Q: The target is a DUF4351 domain-containing protein from Desulfuromonadaceae: MKHLTRFGILRLQFLQSCKPELLQEMQHAGALEDHLVSSQRSAEWELDQLIFAGMEEEEAELFILNEYIMA

The starting nanobody, numbered sequentially along its chain, is: QVQLQESGGGLVQAGGSLRLSCAASGTDLSDNITGWYRQAPGKERELVAGIFFRGRIWYADSVKSRFTISRDNAKNTVYLQMNSLKPEDTAVYYCAANDPGPPRKSYWGQGTQVTVSS

Computed backbone of the complex, before any changes:
Amino acid sequence: MKHLTRFGILRLQFLQSCKPELLQEMQHAGALEDHLVSSQRSAEWELDQLIFAGMEEEEAELFILNEYIMA
Amino acid sequence: QVQLQESGGGLVQAGGSLRLSCAASGTDLSDNITGWYRQAPGKERELVAGIFFRGRIWYADSVKSRFTISRDNAKNTVYLQMNSLKPEDTAVYYCAANDPGPPRKSYWGQGTQVTVSS
Repeated sequence: MKHLTRFGILRLQFLQSCKPELLQEMQHAGALEDHLVSSQRSAEWELDQLIFAGMEEEEAELFILNEYIMA
Repeated sequence: QVQLQESGGGLVQAGGSLRLSCAASGTDLSDNITGWYRQAPGKERELVAGIFFRGRIWYADSVKSRFTISRDNAKNTVYLQMNSLKPEDTAVYYCAANDPGPPRKSYWGQGTQVTVSS
């Protein structure tokens, strides 16, 4: 059983509410868990980079949520 | 050695336009988080616009729709097109290349003055 962090949970919630067909396709292919873990790792890394470049943390979180939700 | 050179600043009337350029050597801007920052007298330096990894672009709300950041990788140069300028945009503008590392390192230009008269 894999432990999802905040961004992994948010990605799952977005798929459930906004892209249920894509969610179902990933579940059928056995790819959902890897997608969520990969998504959270990428989001966490990019958030750190945005803060390093001088973006305020709250704004950086919103930027990451928008970019990952829309992707 | 990494060097960043800004150009294109100057005095312009409100409503006018300027285009800033930042030419880099010693690093590829595409391998860095590249941004334009500004600092008005008595204020902290603030990020105005940035090009992040995978080509993601961000603008501060105060300049959104008026400023456009772009990068020409063949010339290793980043630009800031500034339209509809306001006196509140008056500041020293800096470009920076932020290398994520390890180790992390930020490279800064010397800055170019932008002055917008009413």

A: All structures here, and all judgments that binding rises, falls or holds, are computed rather than measured.

Q: What happens with Pro100Ala, Arg104Lys and Lys105Asn in the binder's CDR3?

A: This variant ranks far worse than the starting design, which remains the template. There, Arg104 forms a salt bridge with target Asp48 and lies against target Phe52, while Pro100 and Lys105 only graze the surface. Lysine keeps the charge but lacks arginine's flat guanidinium group, which may matter, though the variant has no reliable pose to inspect.

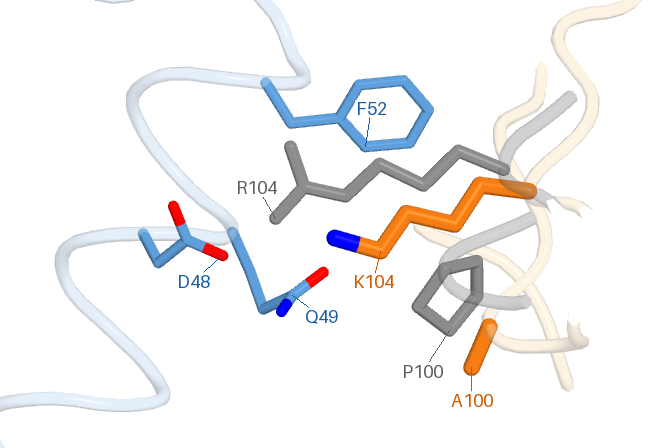
Arg104Lys and Pro100Ala are overlaid on the template's pose, with old side chains gray, new ones orange, and target Asp48, Gln49 and Phe52 blue. Only one of the repeated predictions is pictured each time, with dashes for its possible hydrogen bonds; the text goes by what most predictions agree on, which may be fewer bonds.

Q: And Ile33Ala alone, in CDR1?

A: It underperforms badly in silico. Ile33 rests against target Gln49, and with alanine no convincing complex emerges. A methyl group is probably too small to fill that space.

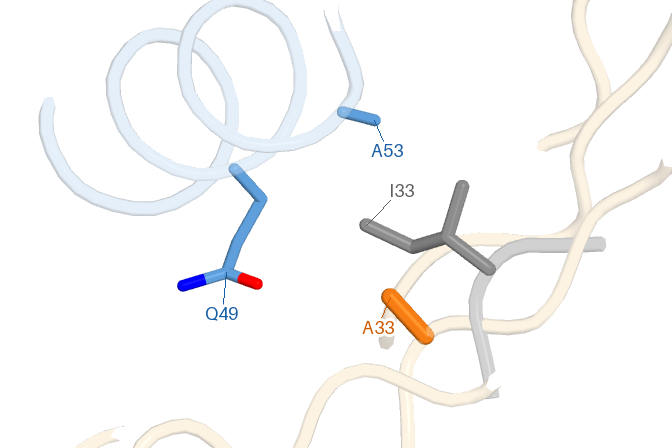
Ile33Ala appears beside target Gln49 and Ala53.

Q: What about Arg56Asp and Trp58Met in CDR2, with Arg104His?

A: The ranking is much worse, and the binder's placement is uncertain. Arg56 pairs with target Glu67, and Trp58 covers target Met55 and Phe63. Removing two salt-bridging arginines and putting an acid near Glu67 plausibly suits this acidic surface poorly.

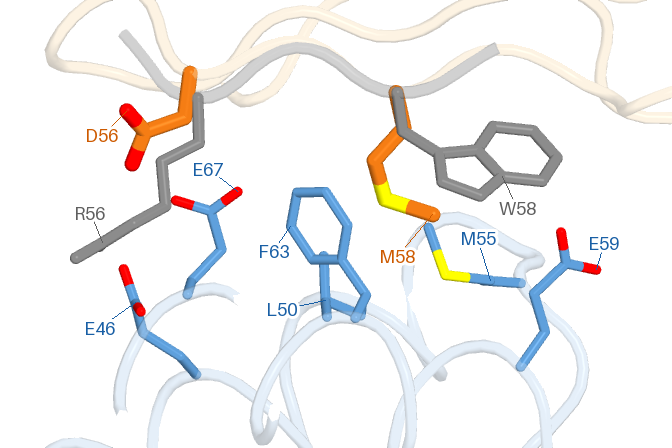
Arg56Asp and Trp58Met are overlaid near target Met55, Phe63 and Glu67.

Q: How do Phe53Leu, Pro100Thr and Lys105Trp fare?

A: Together they rank far worse. Of the three original residues, only Phe53 in CDR2 makes a substantial contact, against target Trp45. Without a dependable new pose, the cause stays open.

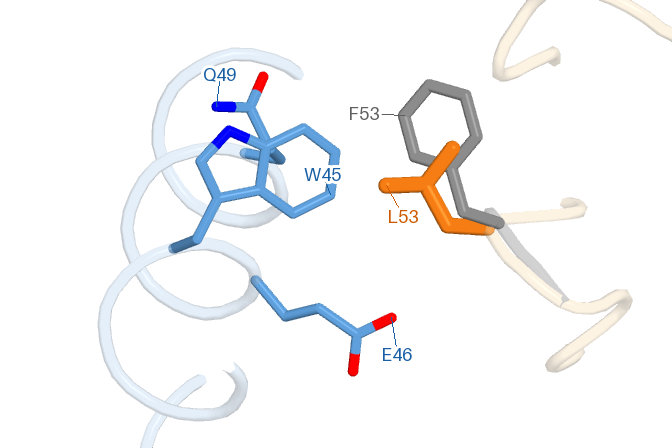
Phe53Leu is superimposed beside target Trp45, Glu46 and Gln49.

Q: And Phe53Asp, Ile57Val and Pro100Asn?

A: That set ranks worse and yields no clear binding mode. Aspartate seems a poor replacement for a ring against target Trp45, but its effect cannot be separated from the two peripheral mutations.

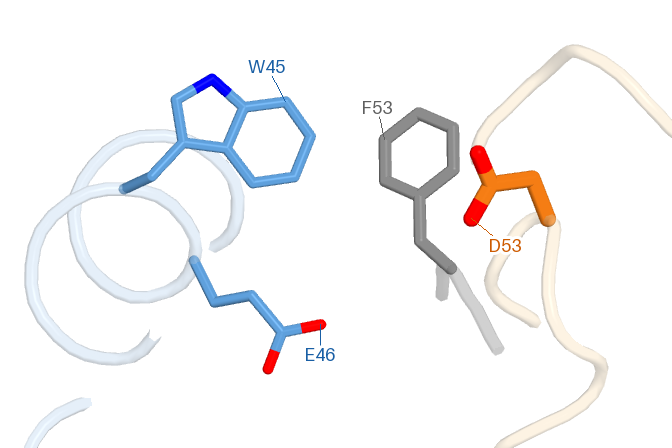
Phe53Asp is overlaid near target Trp45 and Glu46.

Q: What comes of Thr34Val in CDR1 with Asn98His in CDR3?

A: The pair outperforms the start in silico and becomes the template. His98 meets target Phe52 and Ala53 just as asparagine does, and neither residue at binder position 34 steadily touches the target. The contacts do not explain the gain.

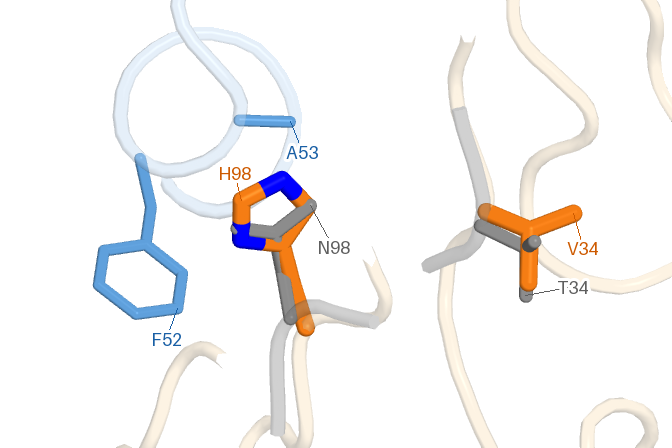
Asn98His and Thr34Val are shown with target Phe52 and Ala53.

Q: What does Phe52Leu do in the binder's CDR2?

A: It ranks better and is carried forward. Leucine keeps target Leu50 and Phe63 but gives up Met55. Binder Phe53 now reaches target Glu46 and Arg104 hydrogen-bonds to target Gln49, while His98 loses target Phe52. The smaller hydrophobic side chain may let neighboring residues settle differently.

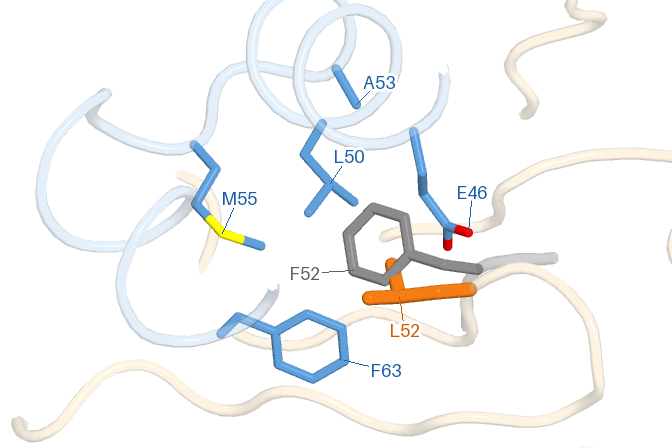
Phe52Leu appears among target Leu50, Met55 and Phe63.

Q: How about Lys105Trp and Ser106Arg?

A: They rank far below the template, with no trustworthy pose. Both original CDR3 residues only brush target Phe52, so lost contacts explain little. The added bulk might disturb the loop.

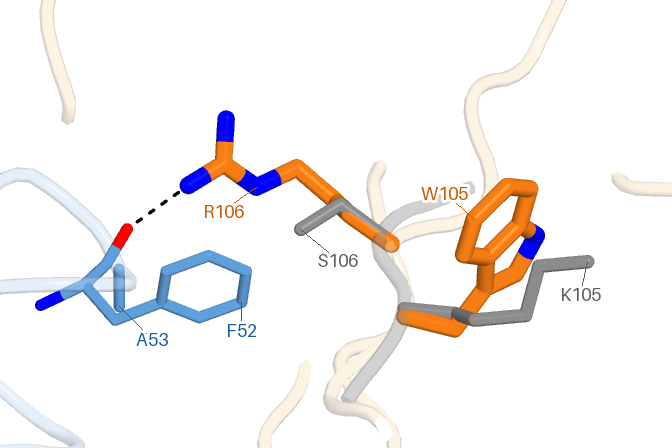
Ser106Arg and Lys105Trp are drawn with target Phe52 and Ala53.

Q: And Ile33Ala, Phe53Ile and Lys105Arg?

A: This variant underperforms heavily in silico and cannot be placed reliably. Ile33 and Phe53 both touch target Gln49 in the template. Ile33Ala is the likeliest cause, given its effect alone.

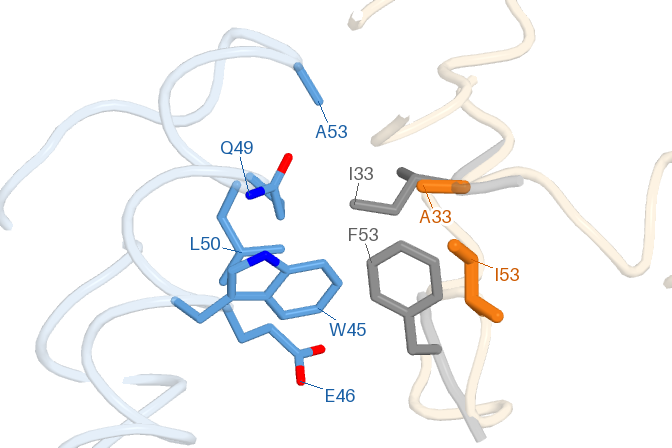
Phe53Ile and Ile33Ala are overlaid near target Trp45, Glu46 and Gln49.

Q: What if Ile33Ala and Lys105Arg come with Ile57Thr instead?

A: Again the result ranks far worse, with no settled pose. Ile57 only skims target Phe63, so suspicion stays on the loss of Ile33's packing against target Gln49.

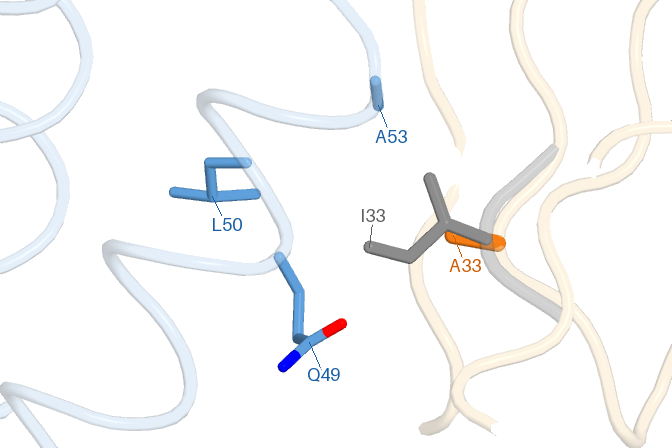
Ile33Ala is superimposed beside target Gln49, Leu50 and Ala53.

Q: What about Arg54Tyr in CDR2 with Arg104Phe?

A: They rank much worse. The arginines form salt bridges with target Glu46 and Asp48 and hydrogen bonds to target Tyr68 and Gln49, respectively. Neutral rings cannot replace those charge pairs, which may be why no credible complex appears.

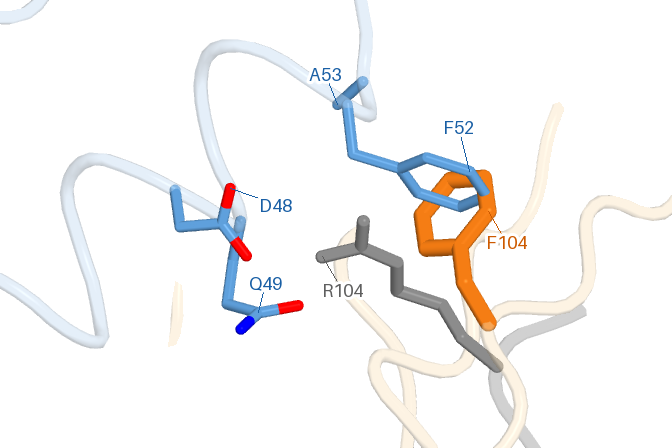
Arg104Phe is overlaid near target Asp48, Gln49 and Phe52.

Q: How do Ile33Tyr and His98Val compare with the template?

A: They underperform it by a wide margin in silico. Tyr33 lies against target Ala53 rather than Gln49, and Arg54 loses its hydrogen bond to target Tyr68. Val98 and Ser106 gain contact with target Phe52, apparently without compensating. Tyrosine may be too bulky for isoleucine's place.

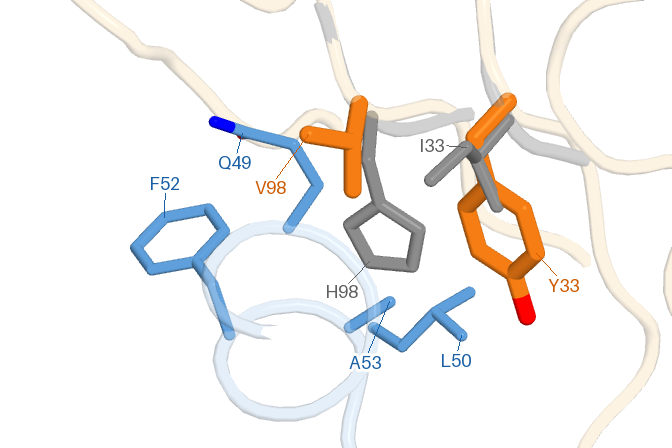
His98Val and Ile33Tyr appear with target Gln49, Phe52 and Ala53.

Q: And Phe53Ile, Pro100Thr and Gly101Ser?

A: The variant ranks about level, so the template stays. Ile53 preserves the contacts with target Trp45, Glu46 and Gln49, suggesting that a ring is unnecessary there. Thr100 touches target Gln49 instead of Trp45, Ser101 makes no steady contact, and His98 regains target Phe52.

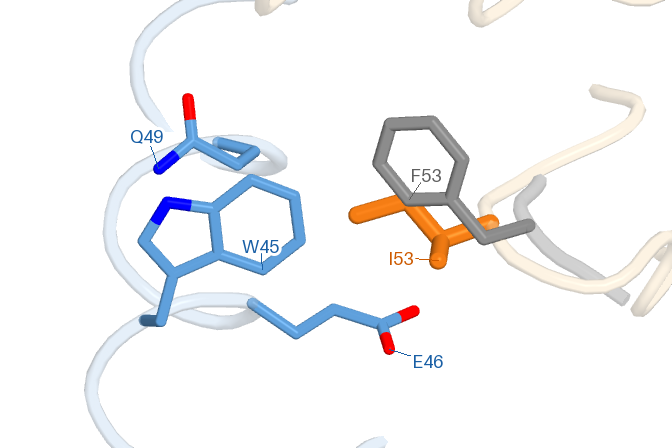
Phe53Ile is shown beside target Trp45, Glu46 and Gln49.

Q: What follows from Ile57Phe, His98Pro and Arg104Leu?

A: The ranking is far worse, and the pose is unresolved. Leucine cannot reproduce Arg104's polar links to target Asp48 and Gln49. Proline could also distort the binder's backbone where His98 meets target Ala53.

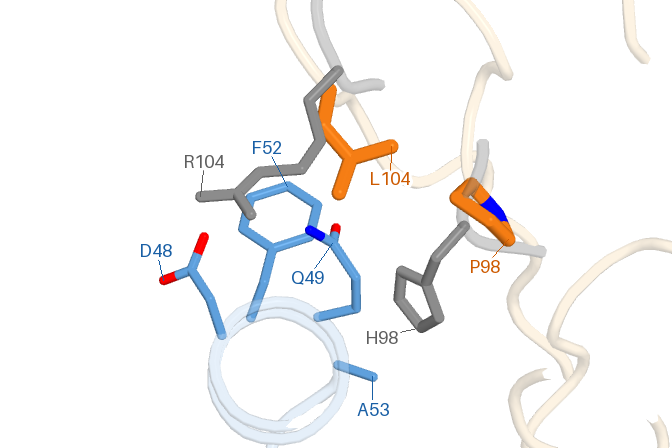
Arg104Leu and His98Pro are overlaid near target Asp48, Phe52 and Ala53.

Q: And Ile33Gln with Phe53Trp?

A: In silico, the pair underperforms severely, leaving no dependable structure. Both positions adjoin target Gln49 in the template, and a polar amide at one or a larger ring at the other may upset that fit.

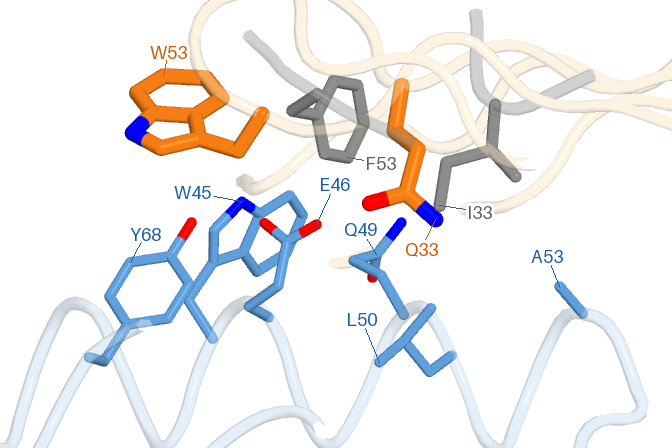
Phe53Trp and Ile33Gln are drawn with target Trp45, Glu46 and Gln49.

Q: What about Phe53Ile, Asp99Asn and Lys105Arg?

A: This combination ranks better and becomes the template. Ile53 keeps target Trp45 and Gln49, drops Glu46 and adds a backbone hydrogen bond to Gln49. Asn99 and Arg105 only graze target Phe52, though removing a negative charge may suit this acidic target. No single mutation can be credited.

Nearby, binder Leu52 trades target Phe63 for Glu46 and Gln49, Arg54 exchanges its hydrogen bond to target Tyr68 for contact with Trp45, and Arg56 loses its packing against target Glu67.

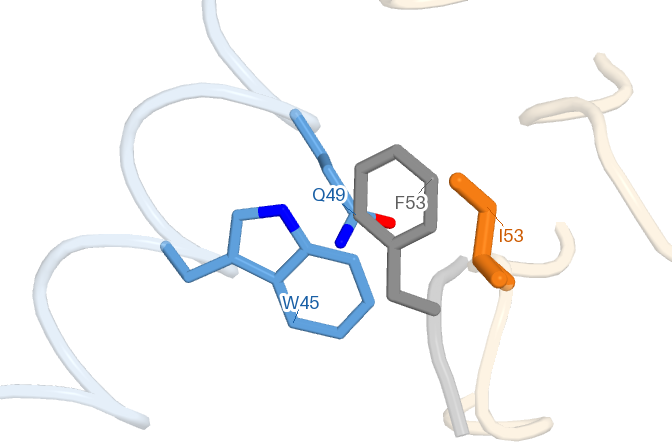
Phe53Ile appears beside target Trp45 and Gln49, with the old binder laid onto the new pose.

Q: How do Ile53Ser, Arg54Ile and His98Val fare?

A: They rank far worse, with no reliable placement. Ile53 and Arg54 both lean on target Trp45, and His98 on target Phe52 and Ala53. Shorter side chains may leave those aromatic rings poorly covered.

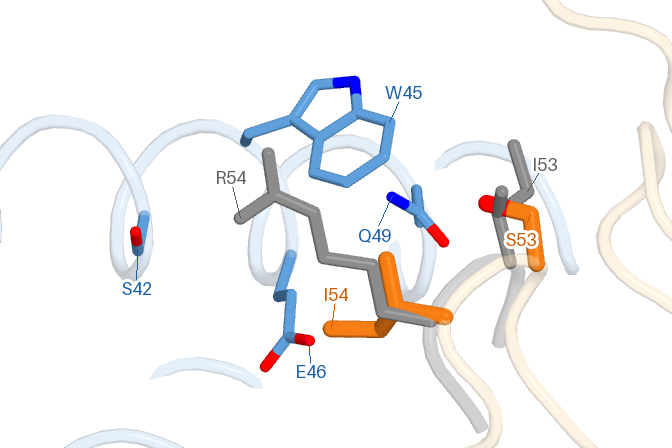
Ile53Ser and Arg54Ile are overlaid near target Trp45, Glu46 and Gln49.

Q: And Ile57Thr, Trp58Phe and Pro100Leu?

A: The variant outperforms the template in silico and replaces it. Phe58 retains target Met55 and Phe63 and adds Leu50. Leu100 spans target Trp45 and Phe52, where proline only brushes the latter. Thr57 stays marginal, and Arg56 gains a salt bridge with target Glu67. Broader hydrophobic contact is a plausible reason, though no mutation is isolated.

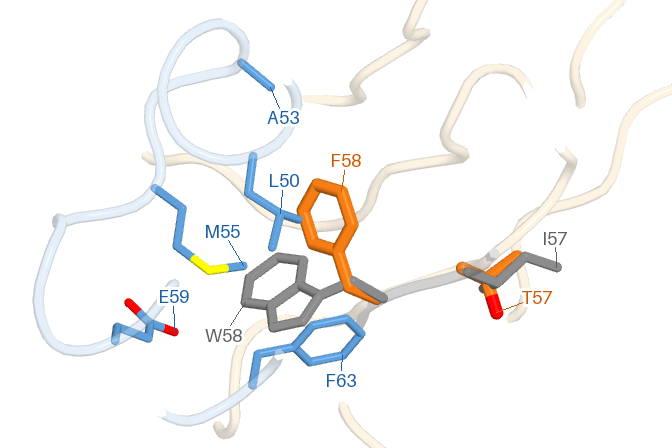
Trp58Phe and Ile57Thr are shown with target Leu50, Met55 and Phe63.

Q: What happens with Phe58Asp and Arg104Glu?

A: They rank much worse and give no convincing pose. In the template's arrangement, Asp58 would bring charge against the nonpolar target residues Leu50, Met55 and Phe63, while Glu104 would likely repel target Asp48, arginine's partner.

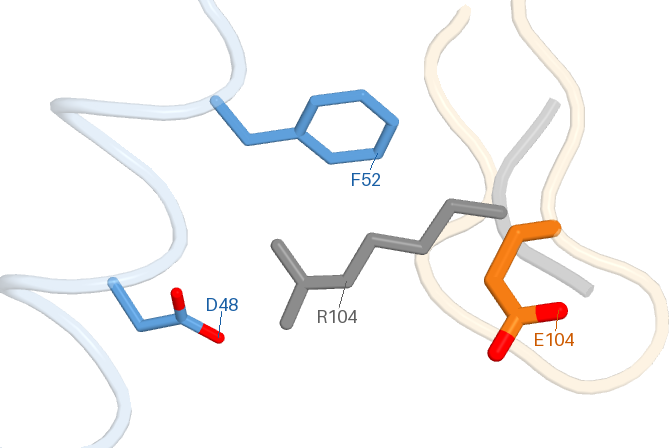
Arg104Glu is superimposed beside target Asp48 and Phe52.

Q: Which design is best overall?

A: It carries Thr34Val, Phe52Leu, Phe53Ile, Ile57Thr, Trp58Phe, Asn98His, Asp99Asn, Pro100Leu and Lys105Arg. It ranks far better than the start, and its interface is predicted with moderate confidence.

Its sequence is: QVQLQESGGGLVQAGGSLRLSCAASGTDLSDNIVGWYRQAPGKERELVAGILIRGRTFYADSVKSRFTISRDNAKNTVYLQMNSLKPEDTAVYYCAAHNLGPPRRSYWGQGTQVTVSS

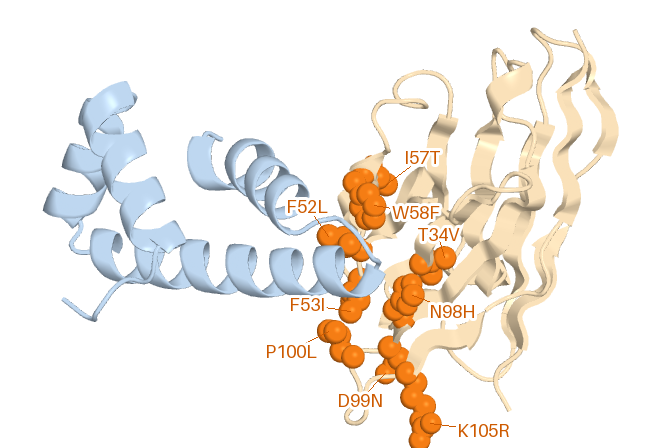
The whole complex shows the target in pale blue and the binder in pale orange, with side chains that differ from the start as orange spheres.

Q: What does this target want from a binder?

A: The predictions favor hydrophobic coverage of a mostly helical site. That means binder Ile33 against target Gln49, Leu52 against Leu50, Ile53 against Trp45 and Gln49, Phe58 over Leu50, Met55 and Phe63, and Leu100 across Trp45 and Phe52. Binder His98 meets target Phe52 and Ala53, while framework Tyr37 hydrogen-bonds to the backbone of that alanine. Around this patch, the models favor arginines, with Arg56 pairing with target Glu46 and Glu67, and Arg104 with target Asp48.

They argue against shrinking Ile33, placing acids at binder positions 53, 56, 58 or 104, and adding bulk such as tryptophan at 105. Every variant that replaces Ile33 or Arg104 ranks far worse. Only the preferences for Ile33 and Leu52 rest on single mutations, so the others are more tentative.